# Tuning an antibody against a JAB domain protein

Target, a JAB domain-containing protein from Metallosphaera: MVHIKEKCGIIWNNRLIEIKNISSGSHDFLMDPEQFYRYIDGIQAIVHSHTELCSPSEEDLENMKVWRIPWIIASKSCIAAYLVTDVGVTQISIDPLFLEELKDFVMHLP

Starting antibody Fv, with each chain numbered sequentially: VH: EVQLVESGAEVVKPGASVKMSCKASGYTSTGSYIHWIKQTPGQGLEWIGAIFPAIGKTSYTQKFKVKATLTSDKSSSTAYMQLSSLTSEDSAVYFCARTPPGNPNDLGYWGQGTSVTVSS VL: DIVMTQSPASLTVSLGQRATISCRASKSLKSVVGTNLHWYQQRPGQPPKLLIYLASILESGVPARFNGSGSGTDFTLNIHPVEEEDAATYYCQHFYNGIITFGSGTKLEIK

The predicted pose of the binder on its target:
Amino acid sequence: MVHIKEKCGIIWNNRLIEIKNISSGSHDFLMDPEQFYRYIDGIQAIVHSHTELCSPSEEDLENMKVWRIPWIIASKSCIAAYLVTDVGVTQISIDPLFLEELKDFVMHLP
Amino acid sequence: EVQLVESGAEVVKPGASVKMSCKASGYTSTGSYIHWIKQTPGQGLEWIGAIFPAIGKTSYTQKFKVKATLTSDKSSSTAYMQLSSLTSEDSAVYFCARTPPGNPNDLGYWGQGTSVTVSS
Amino acid sequence: DIVMTQSPASLTVSLGQRATISCRASKSLKSVVGTNLHWYQQRPGQPPKLLIYLASILESGVPARFNGSGSGTDFTLNIHPVEEEDAATYYCQHFYNGIITFGSGTKLEIK
């Protein structure tokens, strides 16, 4: 079976920007820091793909503790957004105007 | 616990320059902006600008582009602001503030403030 | 450029009552997720302290009597019941494209 990396990106000034995933693993991602820091002055959310489920993995939960901004997880079947608060991880709403762009992000995943 | 410790109060003469510092201690990273905010007595908060130490990227309001210079030293986790050509209008408390890594949007950590008094 | 206007500039509230503070933006603050509108409390002689981020989410350690609401251009900070320690100046704040904008501030006094 072909090993497919997760796609990742950011929401920058209300636009989805795909960032190169430089991870060597199959179920994690590591954004290219040169690309990421180019957009740091307008970042609104982190985005990455899953193959099926849009719930956070254990690794996602650990990263959300470090990256206190909204986190969007998208697959062909679902899209969900999360934020870490003092009561835990909370699911938050996505502006419907941007759902089509997020669907396009995952449209070509296997 | 993350702390931002600012340099001490300054009393300076008109026309001089002052350079203040903001040092992070505890667990912190260079992946966040360091912001500088001016507050004069009886007035609100006025954003001066910010620096992103990892790449040295700076941003300023128009009002402060000439007045303020932001720098940083990554090895000491210290950000600096220099104010030039001081006048009595520059007498204020100057705060540094920062966000958690990857979040430039809110100011979760604040220094105690550096008081600058410009007197003849 | 976005202008942030707070009202009232000052209010006095009896202990135990409700304080309502408004912040109006000159343009909509909506983003893909949440709203980049934040609230700060500054007690006399202290630096500002983050109370609420993304319009409605309480910062860790902030009491539940603080409540942020609103969307688009109109935002509200409510404090109920007001306690003596709430005497402070409150600021809203927006961030966009490397620029921070603070509201004009609202001073809350307790009688």

All structures here are computed, so read every effect on binding as a prediction, not a measurement.

## 1. VH 57 and VL 96

Problem: What happens on changing VH lysine 57 to tyrosine in CDR-H2 and VL tyrosine 96 to phenylalanine in CDR-L3?

Solution: The pair is predicted to be harmful. VH Tyr57 replaces a salt bridge to target Asp41 with a hydrogen bond and packing, while VL Phe96 still rests against target Asn13. The lost charge pairing may be responsible, though neither mutation is tested alone.

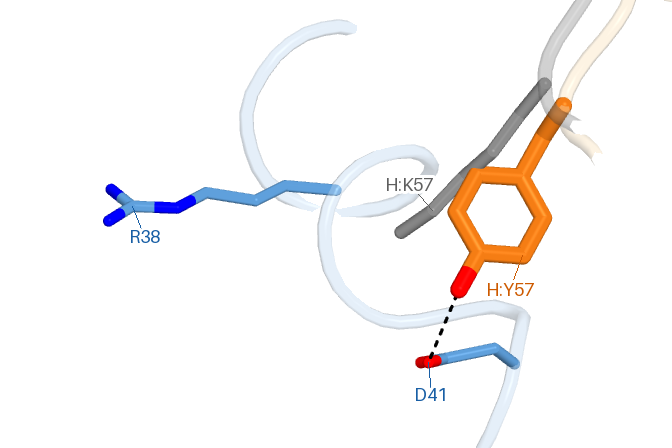
VH lysine 57 to tyrosine, with the old side chain gray, the new one orange, and target Arg38 and Asp41 blue. Only one of the repeated predictions is pictured each time, with dashes for its possible hydrogen bonds; some don't hold up in repeat predictions, and the text doesn't count them.

## 2. VH 33, VL 57 and VL 96

Problem: How about VH tyrosine 33 to isoleucine (CDR-H1), VL isoleucine 57 to threonine (CDR-L2) and VL tyrosine 96 to histidine?

Solution: Together they are predicted to be harmless, and the starting sequence remains the working design. Each position keeps its target partners, and VL His96 adds a hydrogen bond to target Asn13 without a net benefit.

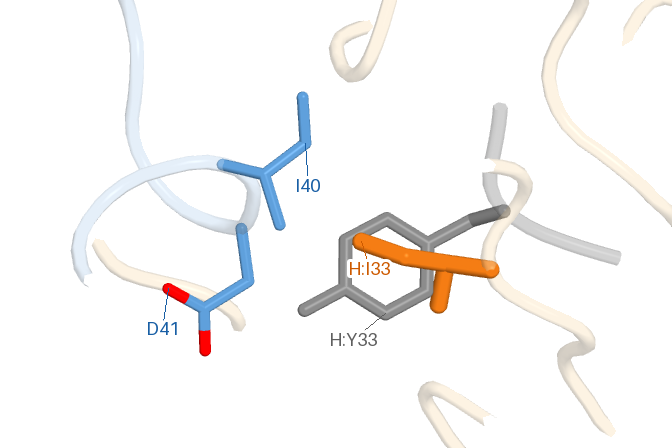
VH tyrosine 33 to isoleucine, beside target Ile40 and Asp41.

## 3. VH 101

Problem: What does VH proline 101 to phenylalanine do in CDR-H3?

Solution: It brings a predicted loss. The ring lies against target Val66 and Trp67, which proline only grazes, but VL Ile57 loses contact with target Thr85. Proline's rigidity may help shape the loop.

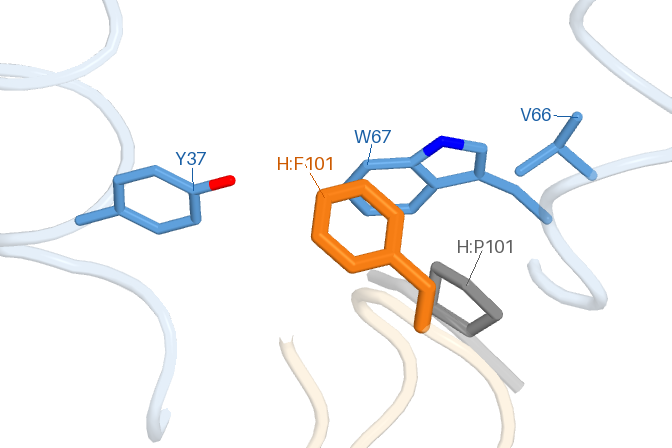
VH proline 101 to phenylalanine, near target Tyr37, Val66 and Trp67.

## 4. VH 102, VH 106 and VL 54

Problem: What follows from VH glycine 102 to phenylalanine and aspartate 106 to leucine in CDR-H3, plus VL leucine 54 to phenylalanine in CDR-L2?

Solution: A predicted gain makes this variant the working design. Where glycine hardly reaches the target, VH Phe102 meets its Phe36, Tyr37, Ile40 and Trp67. VH Leu106 trades a salt bridge with target Arg68 for packing, and VL Phe54 stays on target Pro70 and Leu83. Covering the aromatic patch is a plausible cause, but the credit belongs to the trio.

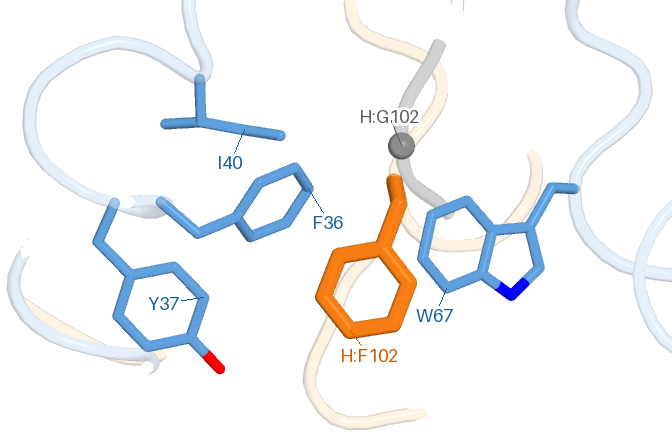
VH glycine 102 to phenylalanine, with target Phe36, Tyr37, Ile40 and Trp67.

## 5. VH 100 and VL 96

Problem: How does VH proline 100 to leucine, in CDR-H3, fare with VL tyrosine 96 to asparagine?

Solution: The variant is predicted to be harmful. VH Leu100 still touches target Arg68, but VH Leu106 no longer does, and VH Asn103 loses its hydrogen bond to the backbone of target Trp67. VL Asn96 scarcely reaches target Asn13. Removing the proline may disturb CDR-H3.

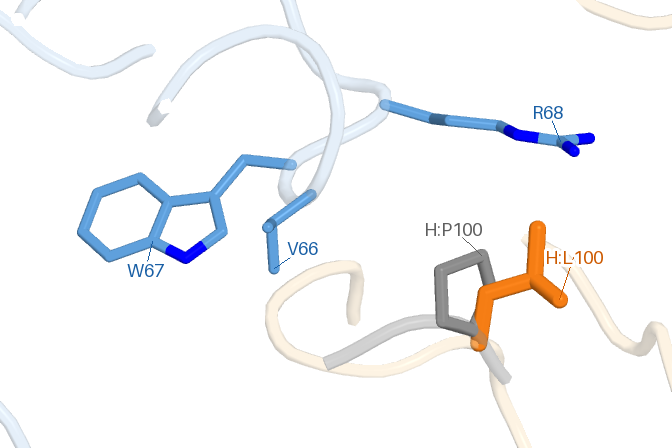
VH proline 100 to leucine, near target Val66, Trp67 and Arg68.

## 6. VL 53

Problem: What about a framework mutation, VL tyrosine 53 to arginine?

Solution: The result is a predicted loss. Tyrosine hydrogen-bonds to the backbone of target Val84, whereas the flexible, charged arginine only skims that largely nonpolar stretch, which probably suits it poorly. VH Leu106 also loses contact with target Arg68.

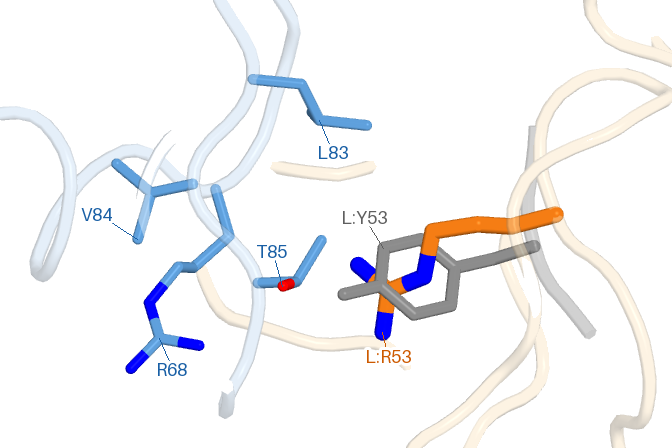
VL tyrosine 53 to arginine, with target Arg68, Leu83, Val84 and Thr85.

## 7. VH 55 and VL 54

Problem: What comes of VH isoleucine 55 to threonine, in CDR-H2, with VL phenylalanine 54 to glycine?

Solution: The predicted loss is large. In the working design, VH Ile55 covers target Tyr37 and VL Phe54 covers target Pro70 and Leu83. The variant cannot be placed reliably on the target, so lost hydrophobic packing is only an inferred cause.

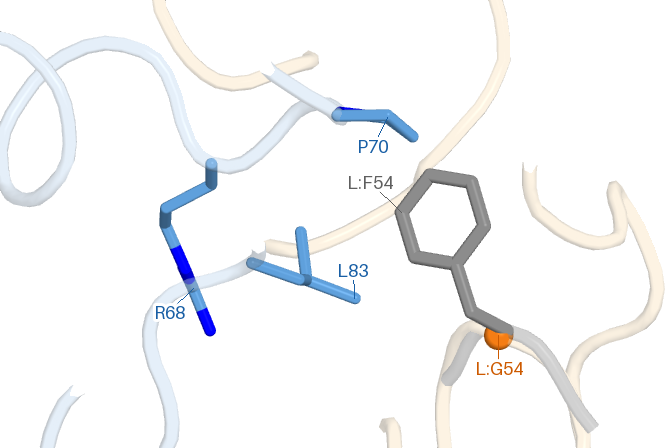
VL phenylalanine 54 to glycine, with target Arg68, Pro70 and Leu83.

## 8. VL 33

Problem: In CDR-L1, what is the effect of VL valine 33 to tyrosine?

Solution: It is predicted to be very harmful. Valine nestles among target Pro70, Ile72 and Ile92. Tyrosine may be too bulky or polar there, but the modeled complex is too uncertain to show its contacts.

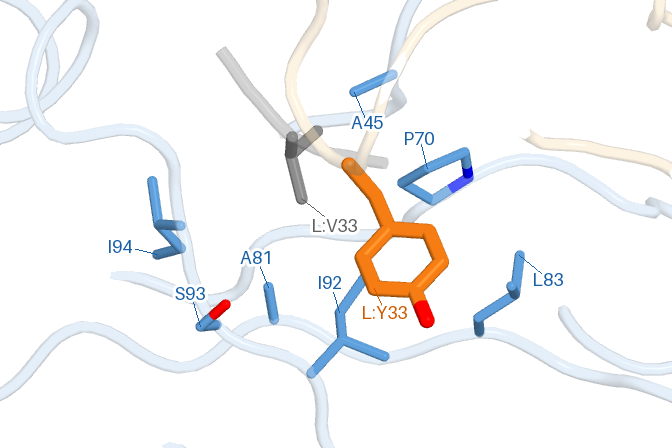
VL valine 33 to tyrosine, with target residues including Pro70, Leu83, Ile92 and Ile94.

## 9. VL 96

Problem: What happens with VL tyrosine 96 to glycine?

Solution: This gives a predicted loss. Packing against target Asn13 disappears at both VL 96 and VL Asn97, and hydrogen bonds from VL Asn97 and Tyr53 go too. Glycine's backbone freedom may loosen CDR-L3.

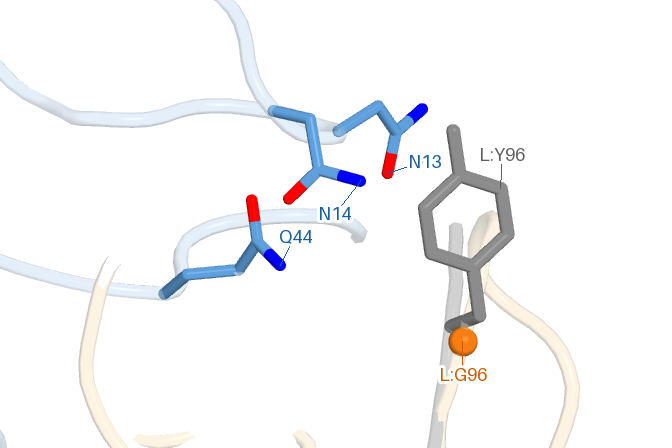
VL tyrosine 96 to glycine, near target Asn13, Asn14 and Gln44.

## 10. VH 33

Problem: How does VH tyrosine 33 to phenylalanine turn out?

Solution: It is predicted to be helpful and joins the working design. The ring stays against target Ile40 and Asp41 but gives up hydrogen bonds to their backbone, while VH Pro104 gains contact with that aspartate. Perhaps those bonds do not repay the cost of taking a hydroxyl out of water.

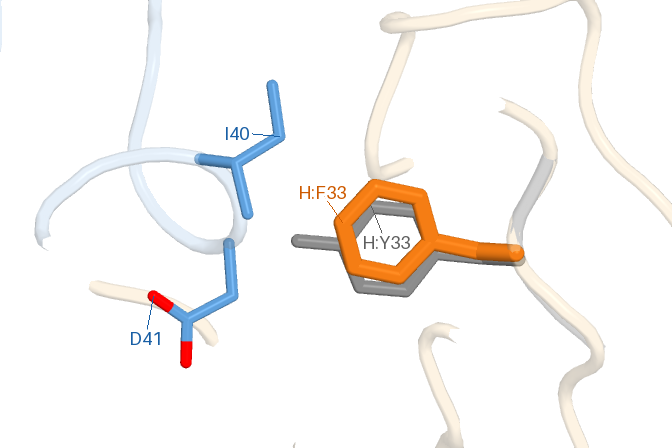
VH tyrosine 33 to phenylalanine, beside target Ile40 and Asp41.

## 11. VH 102, VL 30 and VL 36

Problem: What results from VH phenylalanine 102 to proline, plus VL lysine 30 to threonine and asparagine 36 to histidine in CDR-L1?

Solution: A large predicted loss follows. VH Pro102 keeps target Trp67 but leaves target Phe36, Tyr37 and Ile40. VL Thr30 remains peripheral, and VL His36 makes fuller contact with target Gln44. Uncovering the aromatic patch seems the likeliest cause, although it is not isolated.

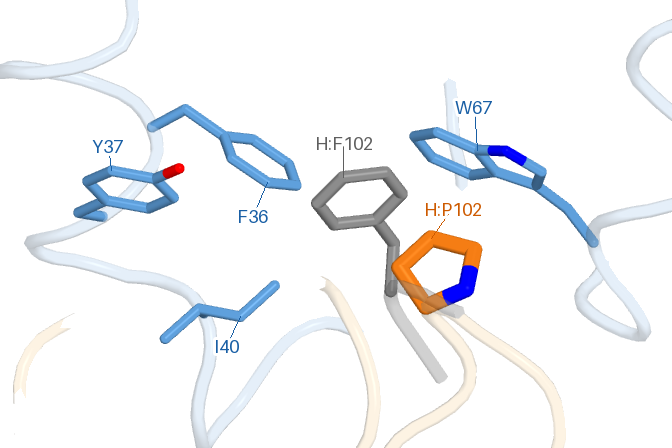
VH phenylalanine 102 to proline, with target Phe36, Tyr37, Ile40 and Trp67.

## 12. VH 31 and VL 31

Problem: What do VH glycine 31 to aspartate (CDR-H1) and VL serine 31 to glycine (CDR-L1) do together?

Solution: They yield a predicted gain, and both are carried forward. VH Asp31 hydrogen-bonds to target Tyr37, where glycine has no stable contact; a carboxylate is a natural partner for a tyrosine hydroxyl. VL 31 stays marginal, while VL Ser60 gains a hydrogen bond to target Asp86. Either mutation could contribute.

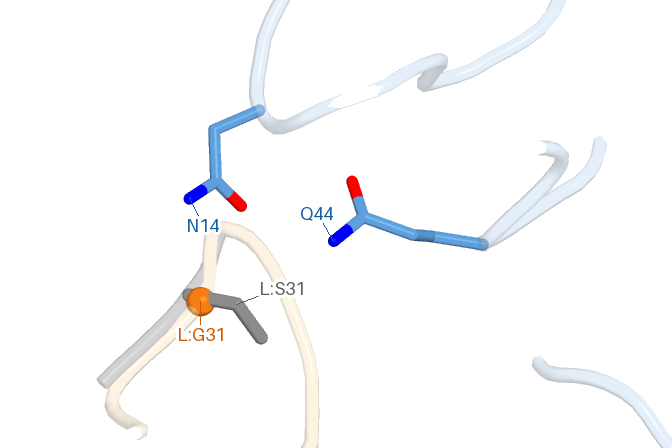
VL serine 31 to glycine, near target Asn14 and Gln44.

## 13. VL 36

Problem: What about VL asparagine 36 to glycine?

Solution: The mutation is predicted to be harmless, and the working design stays. Asparagine only brushes target Gln44 and glycine makes no lasting contact, so there is apparently little to lose.

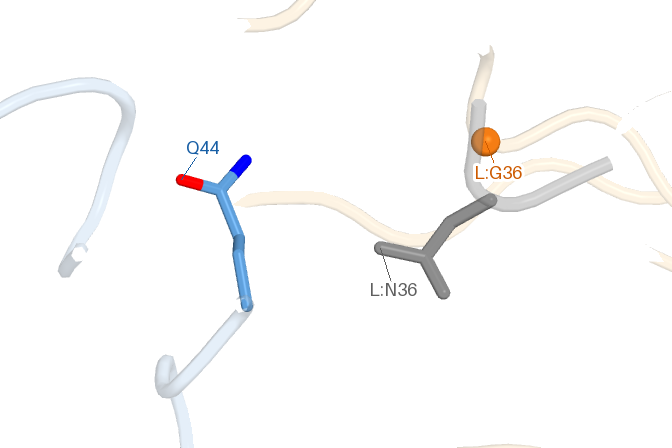
VL asparagine 36 to glycine, beside target Gln44.

## 14. VH 103

Problem: How does VH asparagine 103 to threonine fare in CDR-H3?

Solution: It is predicted to be harmful. Asparagine hydrogen-bonds to the backbone of target Trp67 and Arg68, whereas threonine merely leans on target Arg68 and Ile69. VH Leu106 also loses its hold on that arginine. The amide's reach and geometry probably matter.

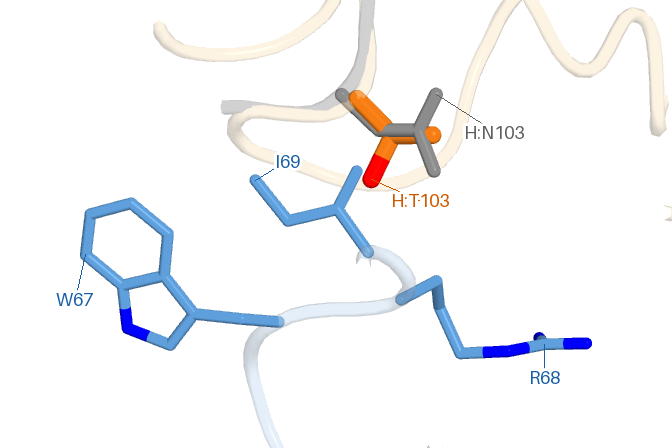
VH asparagine 103 to threonine, with target Trp67, Arg68 and Ile69.

## 15. VL 96

Problem: What does VL tyrosine 96 to asparagine do alone?

Solution: Predicted binding is about the same, and tyrosine stays. VL Asn96 leaves target Asn13, and VL Asn97 loses a hydrogen bond to it, so these contacts appear dispensable. That hints at glycine's flexibility as the trouble in variant 9 and VH Leu100 in variant 5, although the working design has since changed.

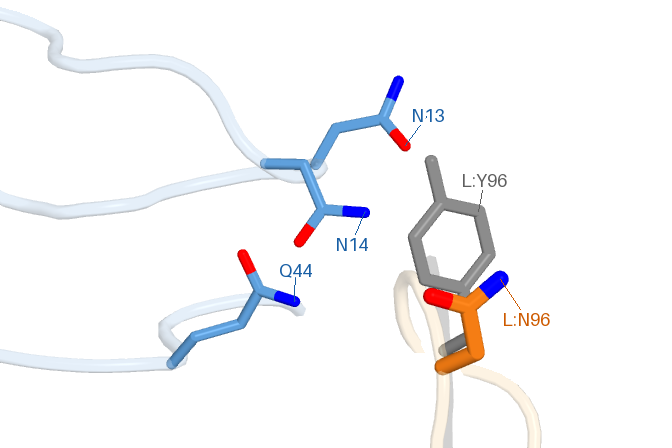
VL tyrosine 96 to asparagine, near target Asn13, Asn14 and Gln44.

## 16. VL 57

Problem: What is the effect of VL isoleucine 57 to threonine by itself?

Solution: It is predicted to be neutral and is not kept. Threonine retains target Thr85 but loses target Leu83. VL Tyr53 gains a hydrogen bond to the backbone of target Val84 as VL Ser60 loses one to target Asp86, changes that may roughly cancel.

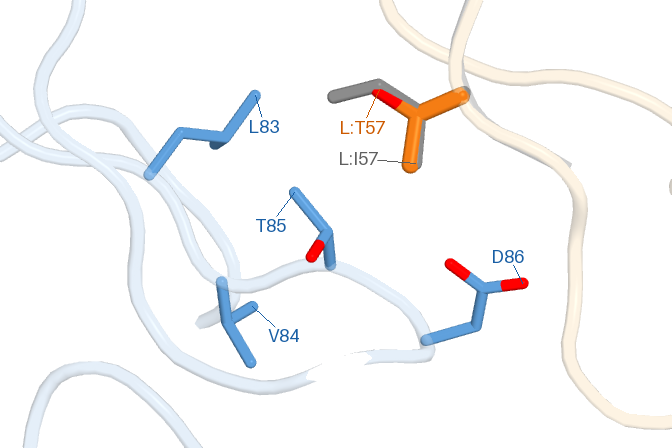
VL isoleucine 57 to threonine, with target Leu83, Val84, Thr85 and Asp86.

## What this target wants

The best design combines variants 4, 10 and 12, with a confidently modeled interface and a large predicted gain over the start.

Its sequence: VH: EVQLVESGAEVVKPGASVKMSCKASGYTSTDSFIHWIKQTPGQGLEWIGAIFPAIGKTSYTQKFKVKATLTSDKSSSTAYMQLSSLTSEDSAVYFCARTPPFNPNLLGYWGQGTSVTVSS VL: DIVMTQSPASLTVSLGQRATISCRASKSLKGVVGTNLHWYQQRPGQPPKLLIYFASILESGVPARFNGSGSGTDFTLNIHPVEEEDAATYYCQHFYNGIITFGSGTKLEIK

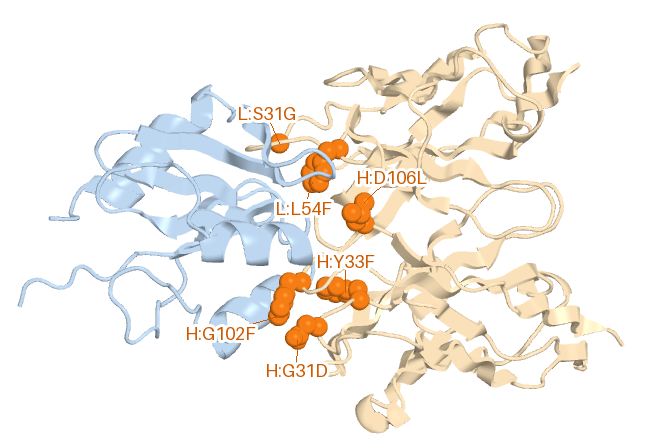
The final complex, with the target pale blue, the binder pale orange and the mutated side chains as orange spheres.

The predictions favor hydrophobic cover on two target patches. Around target Phe36, Tyr37, Ile40 and Trp67, it comes from aromatic VH Phe102, Phe33 and Phe52, with aliphatic VH Ile55. Around target Pro70, Ile72, Leu83 and Ile92, it comes from compact VL Val33 and bulkier VL Phe54.

They also favor well-placed polar groups: an amide at VH 103 for the target backbone and, less certainly, a positive charge at VH 57 for target Asp41 and a carboxylate at VH 31 for target Tyr37.

VL 36, 57 and 96 tolerate some change. The predictions argue against glycine at VL 96, tyrosine at VL 33, arginine at VL 53, replacing the prolines at VH 100 and 101, and stripping side chains from either hydrophobic patch.